The target was a TetR family transcriptional regulator from Alphaproteobacteria, or possibly one domain of it. The site was a mostly helical surface, with nonpolar side chains lying among histidines and charged residues.

Target sequence: MPHMSYDVIAEHAGLTRQLIRYHYPEPDELMLDLCDMIASIYRDVLISTAGSLQGAARVDAFLDFYFDLLDGTPKPRDDKVYDAMMSLTASSPELKLRLGEQYRMIGQVLAHEFAVQYPDLDQQGAEELSWLFVCLMYGHWKMVAALGYDESHRVISRRAMDRLIRSYCAESSDGAARVKVFGRPTA

The starting design was a 65-residue minibinder that met this site with two helices: MKKKNDITLRKMILAAALILILEELIDEADDEEEKRTLKKQINYVQKLQEKFYKKYEEDEEEEDE

The two are predicted to dock like this:
Amino acid sequence: MPHMSYDVIAEHAGLTRQLIRYHYPEPDELMLDLCDMIASIYRDVLISTAGSLQGAARVDAFLDFYFDLLDGTPKPRDDKVYDAMMSLTASSPELKLRLGEQYRMIGQVLAHEFAVQYPDLDQQGAEELSWLFVCLMYGHWKMVAALGYDESHRVISRRAMDRLIRSYCAESSDGAARVKVFGRPTA
Amino acid sequence: MKKKNDITLRKMILAAALILILEELIDEADDEEEKRTLKKQINYVQKLQEKFYKKYEEDEEEEDE
């Protein structure tokens, strides 16, 4: 996370440093609320996009958006902001939980869309696909943000999702060991 | 004191912080397409900040005695 001075924030917002410290005496609280604000930007874009689409086109648009492949609807370029927030989870259990719930919510929306749009897909398969998507999406942008790999790799991960969807639709998930998707270890 | 003003002020602070982070990312970017994308996101957040500022002014006017 880039270091932010309350003086610079105050100047930009047309407020005083003292007013900012009154509302955010702890920088960690500001970071948590910032995390929530970024998530709401994604939500607003997806609601606007999904309202105009139906069927498998909604799923495709959802997947394309998160890989920055959706024409006319660019993904927010906050991958370095998210990478910095992930580093802070080592010292902030609250941020760790907040980010984890945001990724879980993305997965839950996608699992619902899979279950509705692919009738041959069982519930466990839809949930597994949602987990795999979150891992591929996170992993791609982590490679870009933290290690400087080229964004053009996004097509590899996006095409892998198509292959995974076809595979899950062609196979039953019966008999596989069950894992609670987005489950957390017990404390 | 004025809890609805407090909520709006927090949103103004957060929008400013996000814009500043995005501007730093533009300064570090090597690719012109990346810079263009970041500028579009800054413009989106600036529009949100304008909405928050307008709401803050409306709340202040309603609370004047």

Every structure and binding effect described here was computed rather than measured. Each variant was made from the running best and compared with it, and all substitutions were in the binder.

## Variant 1: T37S

Binder T37, in helix 2, packed against the target's loop residue R77. With T37S, the modelled interface was essentially unchanged, and the starting design remained the running best. Serine only grazed the arginine, suggesting that threonine's methyl group contributed little here.

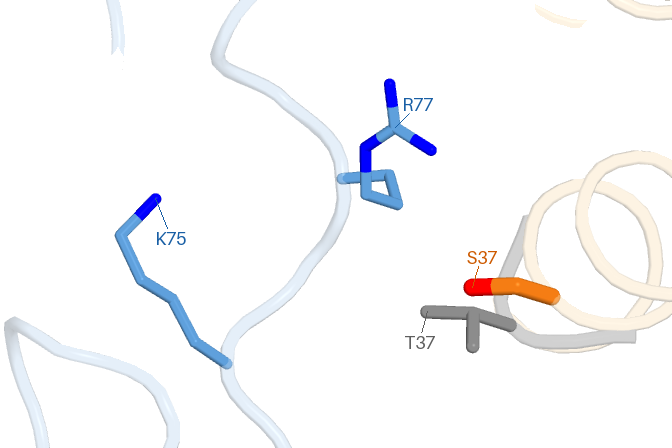
T37S beside target K75 and R77, with the old side chain gray, the new one orange and target residues blue, as in all close-ups. These views use one predicted model apiece and draw its polar contacts as dashes; only those that persist from model to model count as bonds in the text.

## Variant 2: L14V

In helix 1, L14 lay against target Y24, L30, D33, L34 and M37. L14V improved the modelled interface and became the running best. Valine kept all these partners except L30, while binder A15 and F52 gained packing on target M37, and binder L20 on target M4. The shorter side chain probably let the helix settle closer.

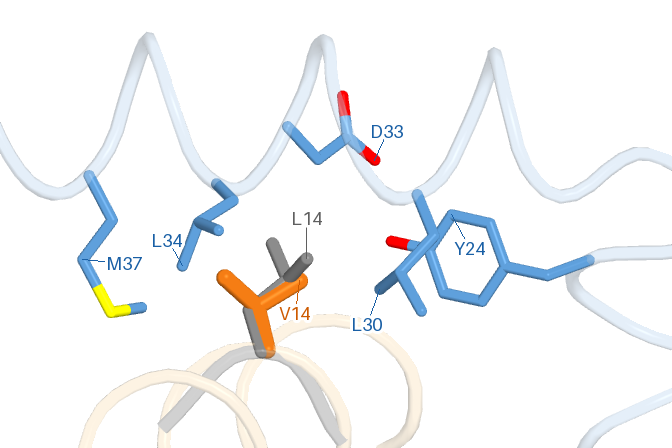
L14V with target Y24, L30, D33, L34 and M37.

## Variant 3: R10K and Q41M

Binder R10 rested on target H23 and Y24, while Q41, in helix 2, packed on target P76 and R77 and hydrogen-bonded to the latter's backbone. The modelled interface held level, so neither substitution was kept. Lysine preserved both the packing and the positive charge. Methionine retained glutamine's packing without the hydrogen bond, which therefore seemed dispensable.

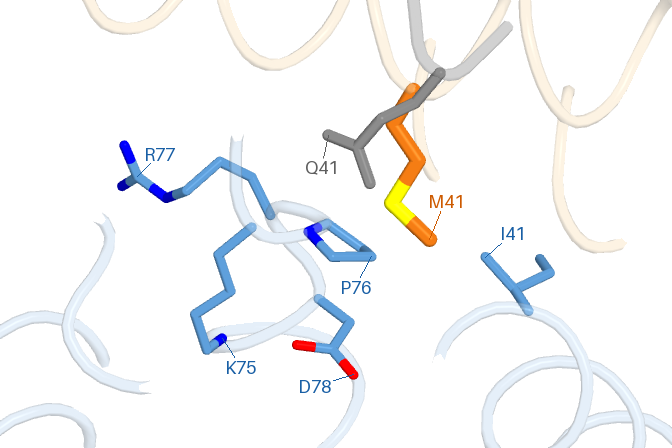
Q41M near target P76, R77 and D78.

## Variant 4: A16L and Q49T

A16, in helix 1, packed on target H12 and A13, which Q49 only brushed from helix 2. Replacing both made the modelled interface deteriorate sharply. The binder shifted: its L16 met target T16 instead, T49 had no steady partner, and D6 and L9 lost contacts. Leucine may have been too large for alanine's space, although its effect was not isolated.

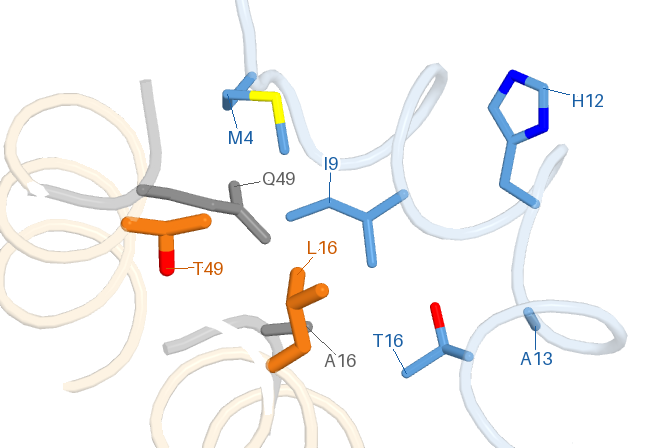
A16L and Q49T with target H12, A13 and T16.

## Variant 5: L9E

Early in helix 1, L9 covered target L15, L19 and H23. L9E left the modelled interface about where it had been and was not carried forward. Glutamate lost target L15 but still packed on L19 and H23 and hydrogen-bonded to the histidine, while binder M12 picked up target L15. These gains plausibly offset the lost nonpolar contact.

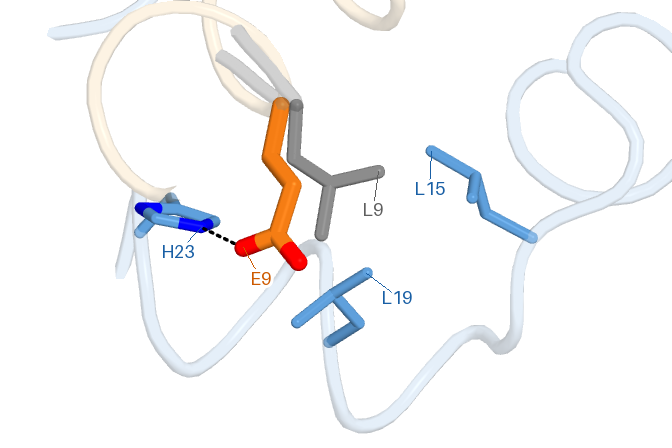
L9E with target L15, L19 and H23.

## Variant 6: K11L and A15R

Both helix 1 positions faced target M37, K11 lightly and A15 with direct packing. A large deterioration of the modelled interface followed, and no reliable binding pose emerged. A long, charged arginine might not fit where alanine sat against methionine, but the loss of lysine could also have mattered.

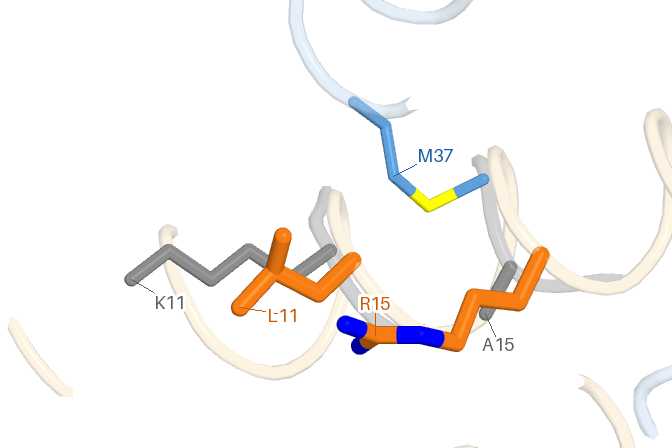
K11L and A15R near target M37.

## Variant 7: R10D and L38F

Binder R10 packed on target H23 and Y24, and L38, in helix 2, skimmed target R77. The modelled interface deteriorated, even though the new aspartate hydrogen-bonded to target H23 and the phenylalanine packed on target R77. The aspartate also sat close to target D33, so repulsion between like charges was a likely cost.

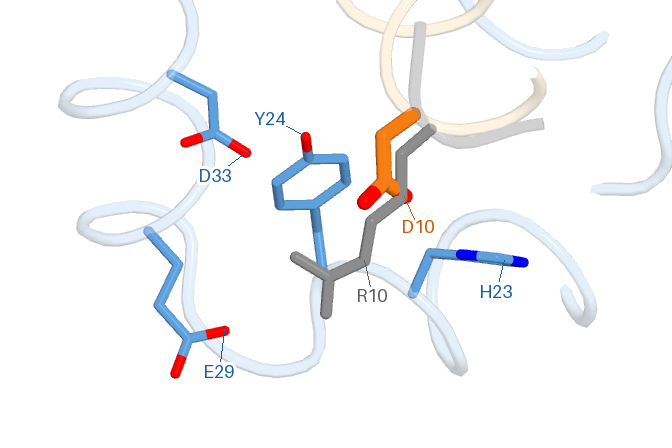
R10D with target H23, Y24, E29 and D33.

## Variant 8: L20A and Q49I

From helix 1, L20 reached target M4, V8, I9 and H12, whereas Q49 lay loosely by target H12 and A13. No appreciable change appeared in the modelled interface, and the running best stood. Both new side chains made only glancing contact. Compensation may have come from binder E23 and E24, which formed hydrogen bonds to target H12 and the target H3 backbone, respectively.

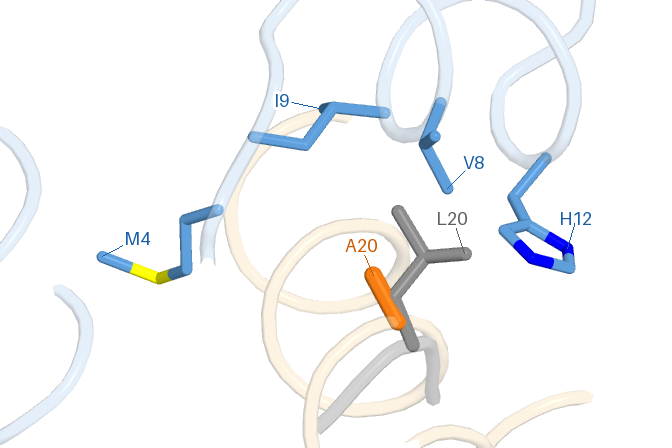
L20A with target M4, V8, I9 and H12.

## Variant 9: L18D and F52W

L18, in helix 1, packed on target L34 and I38, and F52, in helix 2, on target M37. Together the substitutions caused the modelled interface to deteriorate. Tryptophan kept its methionine contact, but aspartate traded target I38 for M37, and binder A15 lost its packing. Placing a carboxylate among nonpolar side chains costs it hydration, which was probably the main penalty.

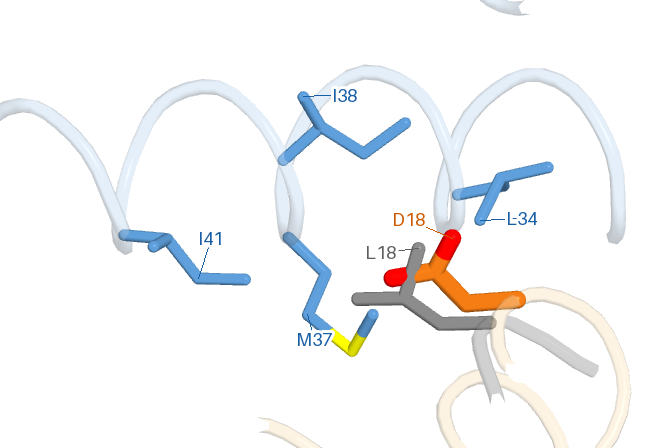
L18D with target L34, M37, I38 and I41.

## Variant 10: M12S

Binder M12, in helix 1, made only marginal contact with target A13. With serine in its place, the modelled interface deteriorated. The new side chain had no steady target partner, but so small a change in contacts did not explain the result. Serine's weaker preference for helices may have contributed.

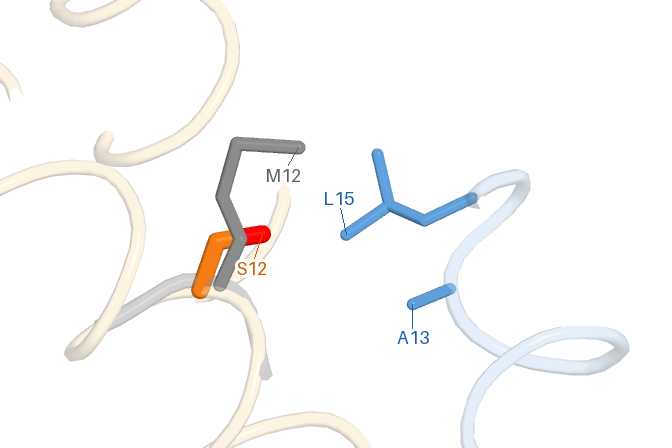
M12S near target A13 and L15.

## Variant 11: I13K and E34D

I13, in helix 1, nestled among target L15, I20, H23 and Y24, while E34, in helix 2, just reached target R77. The modelled interface deteriorated severely, leaving no dependable pose. Forcing a charged lysine into a largely nonpolar cluster seemed more disruptive than shortening a peripheral acid, though neither was tested alone.

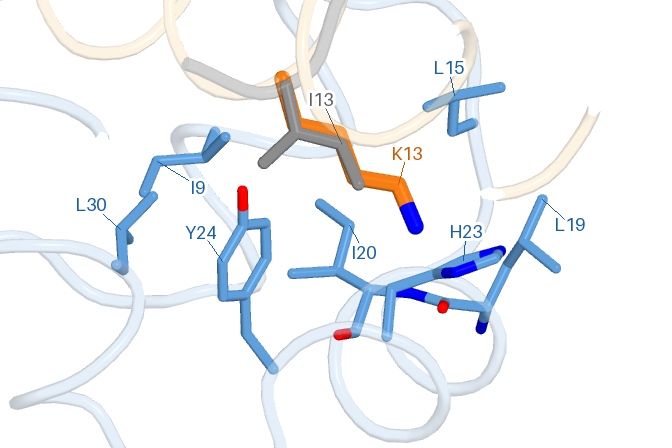
I13K, laid onto the earlier design's pose, with target L15, I20, H23 and Y24.

## Variant 12: A16S and A17L

Binder A16 sat against target H12 and A13, and its neighbour A17 scarcely reached target M4 and I9. This pair improved the modelled interface, and both substitutions entered the running best. Serine kept alanine's packing and added hydrogen bonds to target H12 and the target A13 backbone. Leucine packed on target M4, I9, L30 and L34, apparently filling a nonpolar hollow. Either or both could have produced the gain.

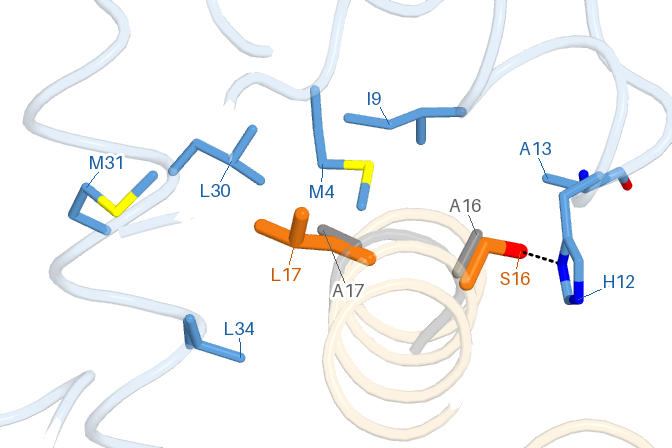
A16S and A17L with target M4, I9, H12, A13, L30 and L34.

## Variant 13: L9N and L20Y

Binder L9 packed on target L15, L19 and H23, and binder L20 on target M4, V8, I9 and H12. Here the modelled interface deteriorated greatly. Asparagine hydrogen-bonded to target H23 but lost both leucines, tyrosine kept only target V8 and H12, and binder S16 lost its hydrogen bond to that histidine. Since glutamate at 9 and alanine at 20 had been tolerated, tyrosine's bulk or the combined loss of packing may have been responsible.

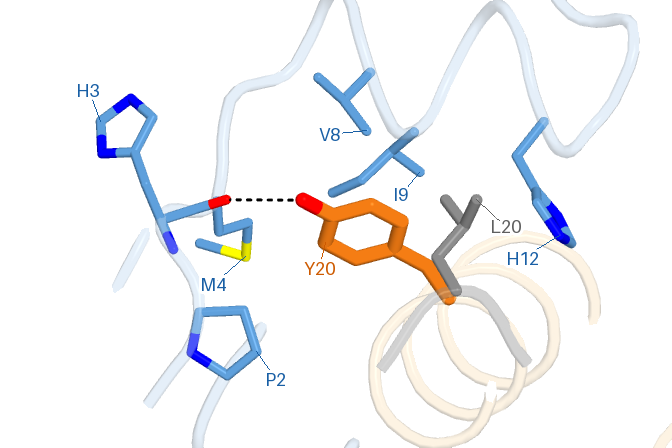
L20Y with target M4, V8, I9 and H12.

## Variant 14: V14L

V14L restored the original leucine where valine touched target Y24, D33, L34 and M37. The modelled interface deteriorated, so valine stayed. Leucine missed target Y24, and binder A15 came off target M37. As in variant 2, the larger side chain appeared to hold the helix away from the surface.

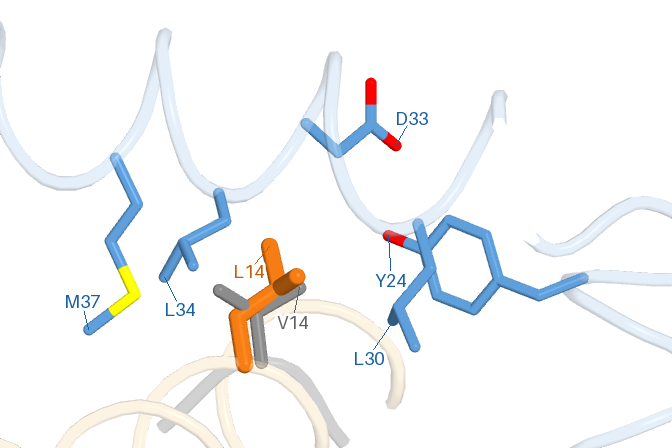
V14L with target Y24, L30, D33, L34 and M37.

## Variant 15: V14R and I19S

Binder V14 still contacted target Y24, D33, L34 and M37, and I19, further along helix 1, leaned on target H12. The deterioration in the modelled interface was large, and the binder could not be placed with confidence. Despite the nearby target aspartate, arginine was probably too long for a position that preferred valine to leucine. Removing isoleucine's packing may have added to the loss.

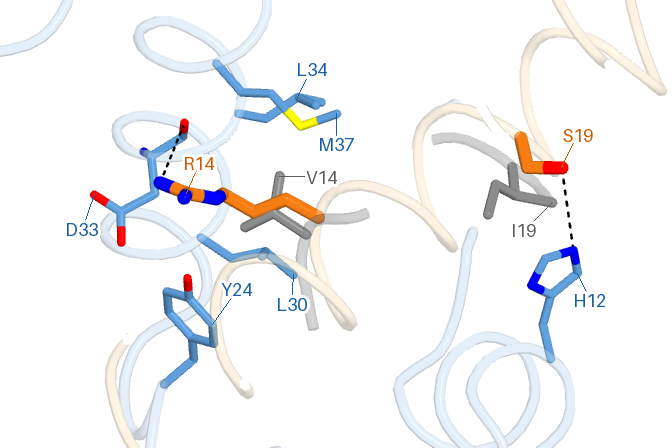
V14R and I19S with target H12, Y24, D33, L34 and M37.

## Variant 16: R10F and E34T

Binder R10 lay on target H23 and Y24, and binder E34 on target R77. After both substitutions, the modelled interface deteriorated. Phenylalanine kept arginine's two partners, but threonine hardly reached target R77, and binder V14, Q41 and L48 each lost a contact. Both substitutions removed a charge complementary to the nearby target surface, which may explain the decline.

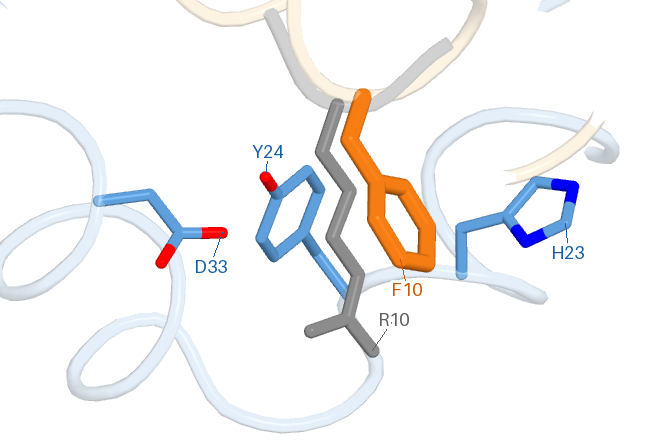
R10F with target H23, Y24 and D33.

## Variant 17: L25Y and L38Y

L25, in helix 1, only grazed target R77, on which L38 packed from helix 2. With tyrosine at both positions the modelled interface improved, and both were kept. Binder Y25 packed on target P2, K80 and V81, Y38 stayed on target R77, and binder T37 gained a hydrogen bond to that arginine. The wider reach of the ring at 25 was a plausible cause, though the two effects were not separated.

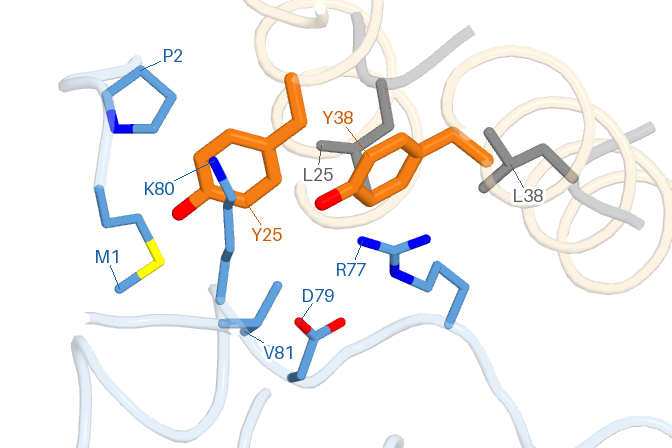
L25Y and L38Y with target P2, R77, K80 and V81.

## What the target wants from a binder

The overall best was variant 17, carrying L14V, A16S, A17L, L25Y and L38Y. Its modelled interface was confidently predicted and greatly improved over the start.

Final sequence: MKKKNDITLRKMIVASLLILILEEYIDEADDEEEKRTYKKQINYVQKLQEKFYKKYEEDEEEEDE

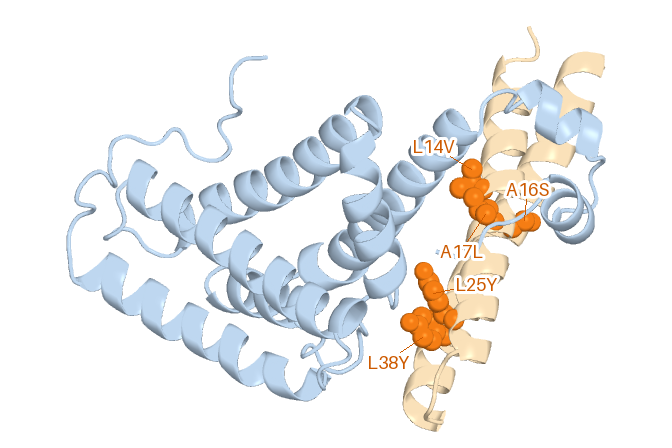
The whole final complex, with the target pale blue, the binder pale orange and side chains that differ from the start as orange spheres.

The predictions favored a nonpolar core on helix 1: binder I13 against target L15, I20, H23 and Y24, binder L17 against target M4, I9 and L30, and binder L18 against target L34 and I38. Between them, they favored compact side chains, with valine at 14, alanine at 15 and serine at 16, the last hydrogen-bonding to target H12 and A13.

Around that core, the favored designs had arginine or lysine at binder position 10, near target D33, methionine rather than serine at 12, and tyrosine at 25. On helix 2, binder E34, T37, Y38 and Q41 met target R77 through a salt bridge, hydrogen bonds and packing.

The predictions argued against charge at binder positions 13 and 18, an acid at 10, and bulk at 14 to 16 or a large ring at 20. Most of these cautions came from paired substitutions, so the best-isolated lesson was the preference for valine over leucine at 14.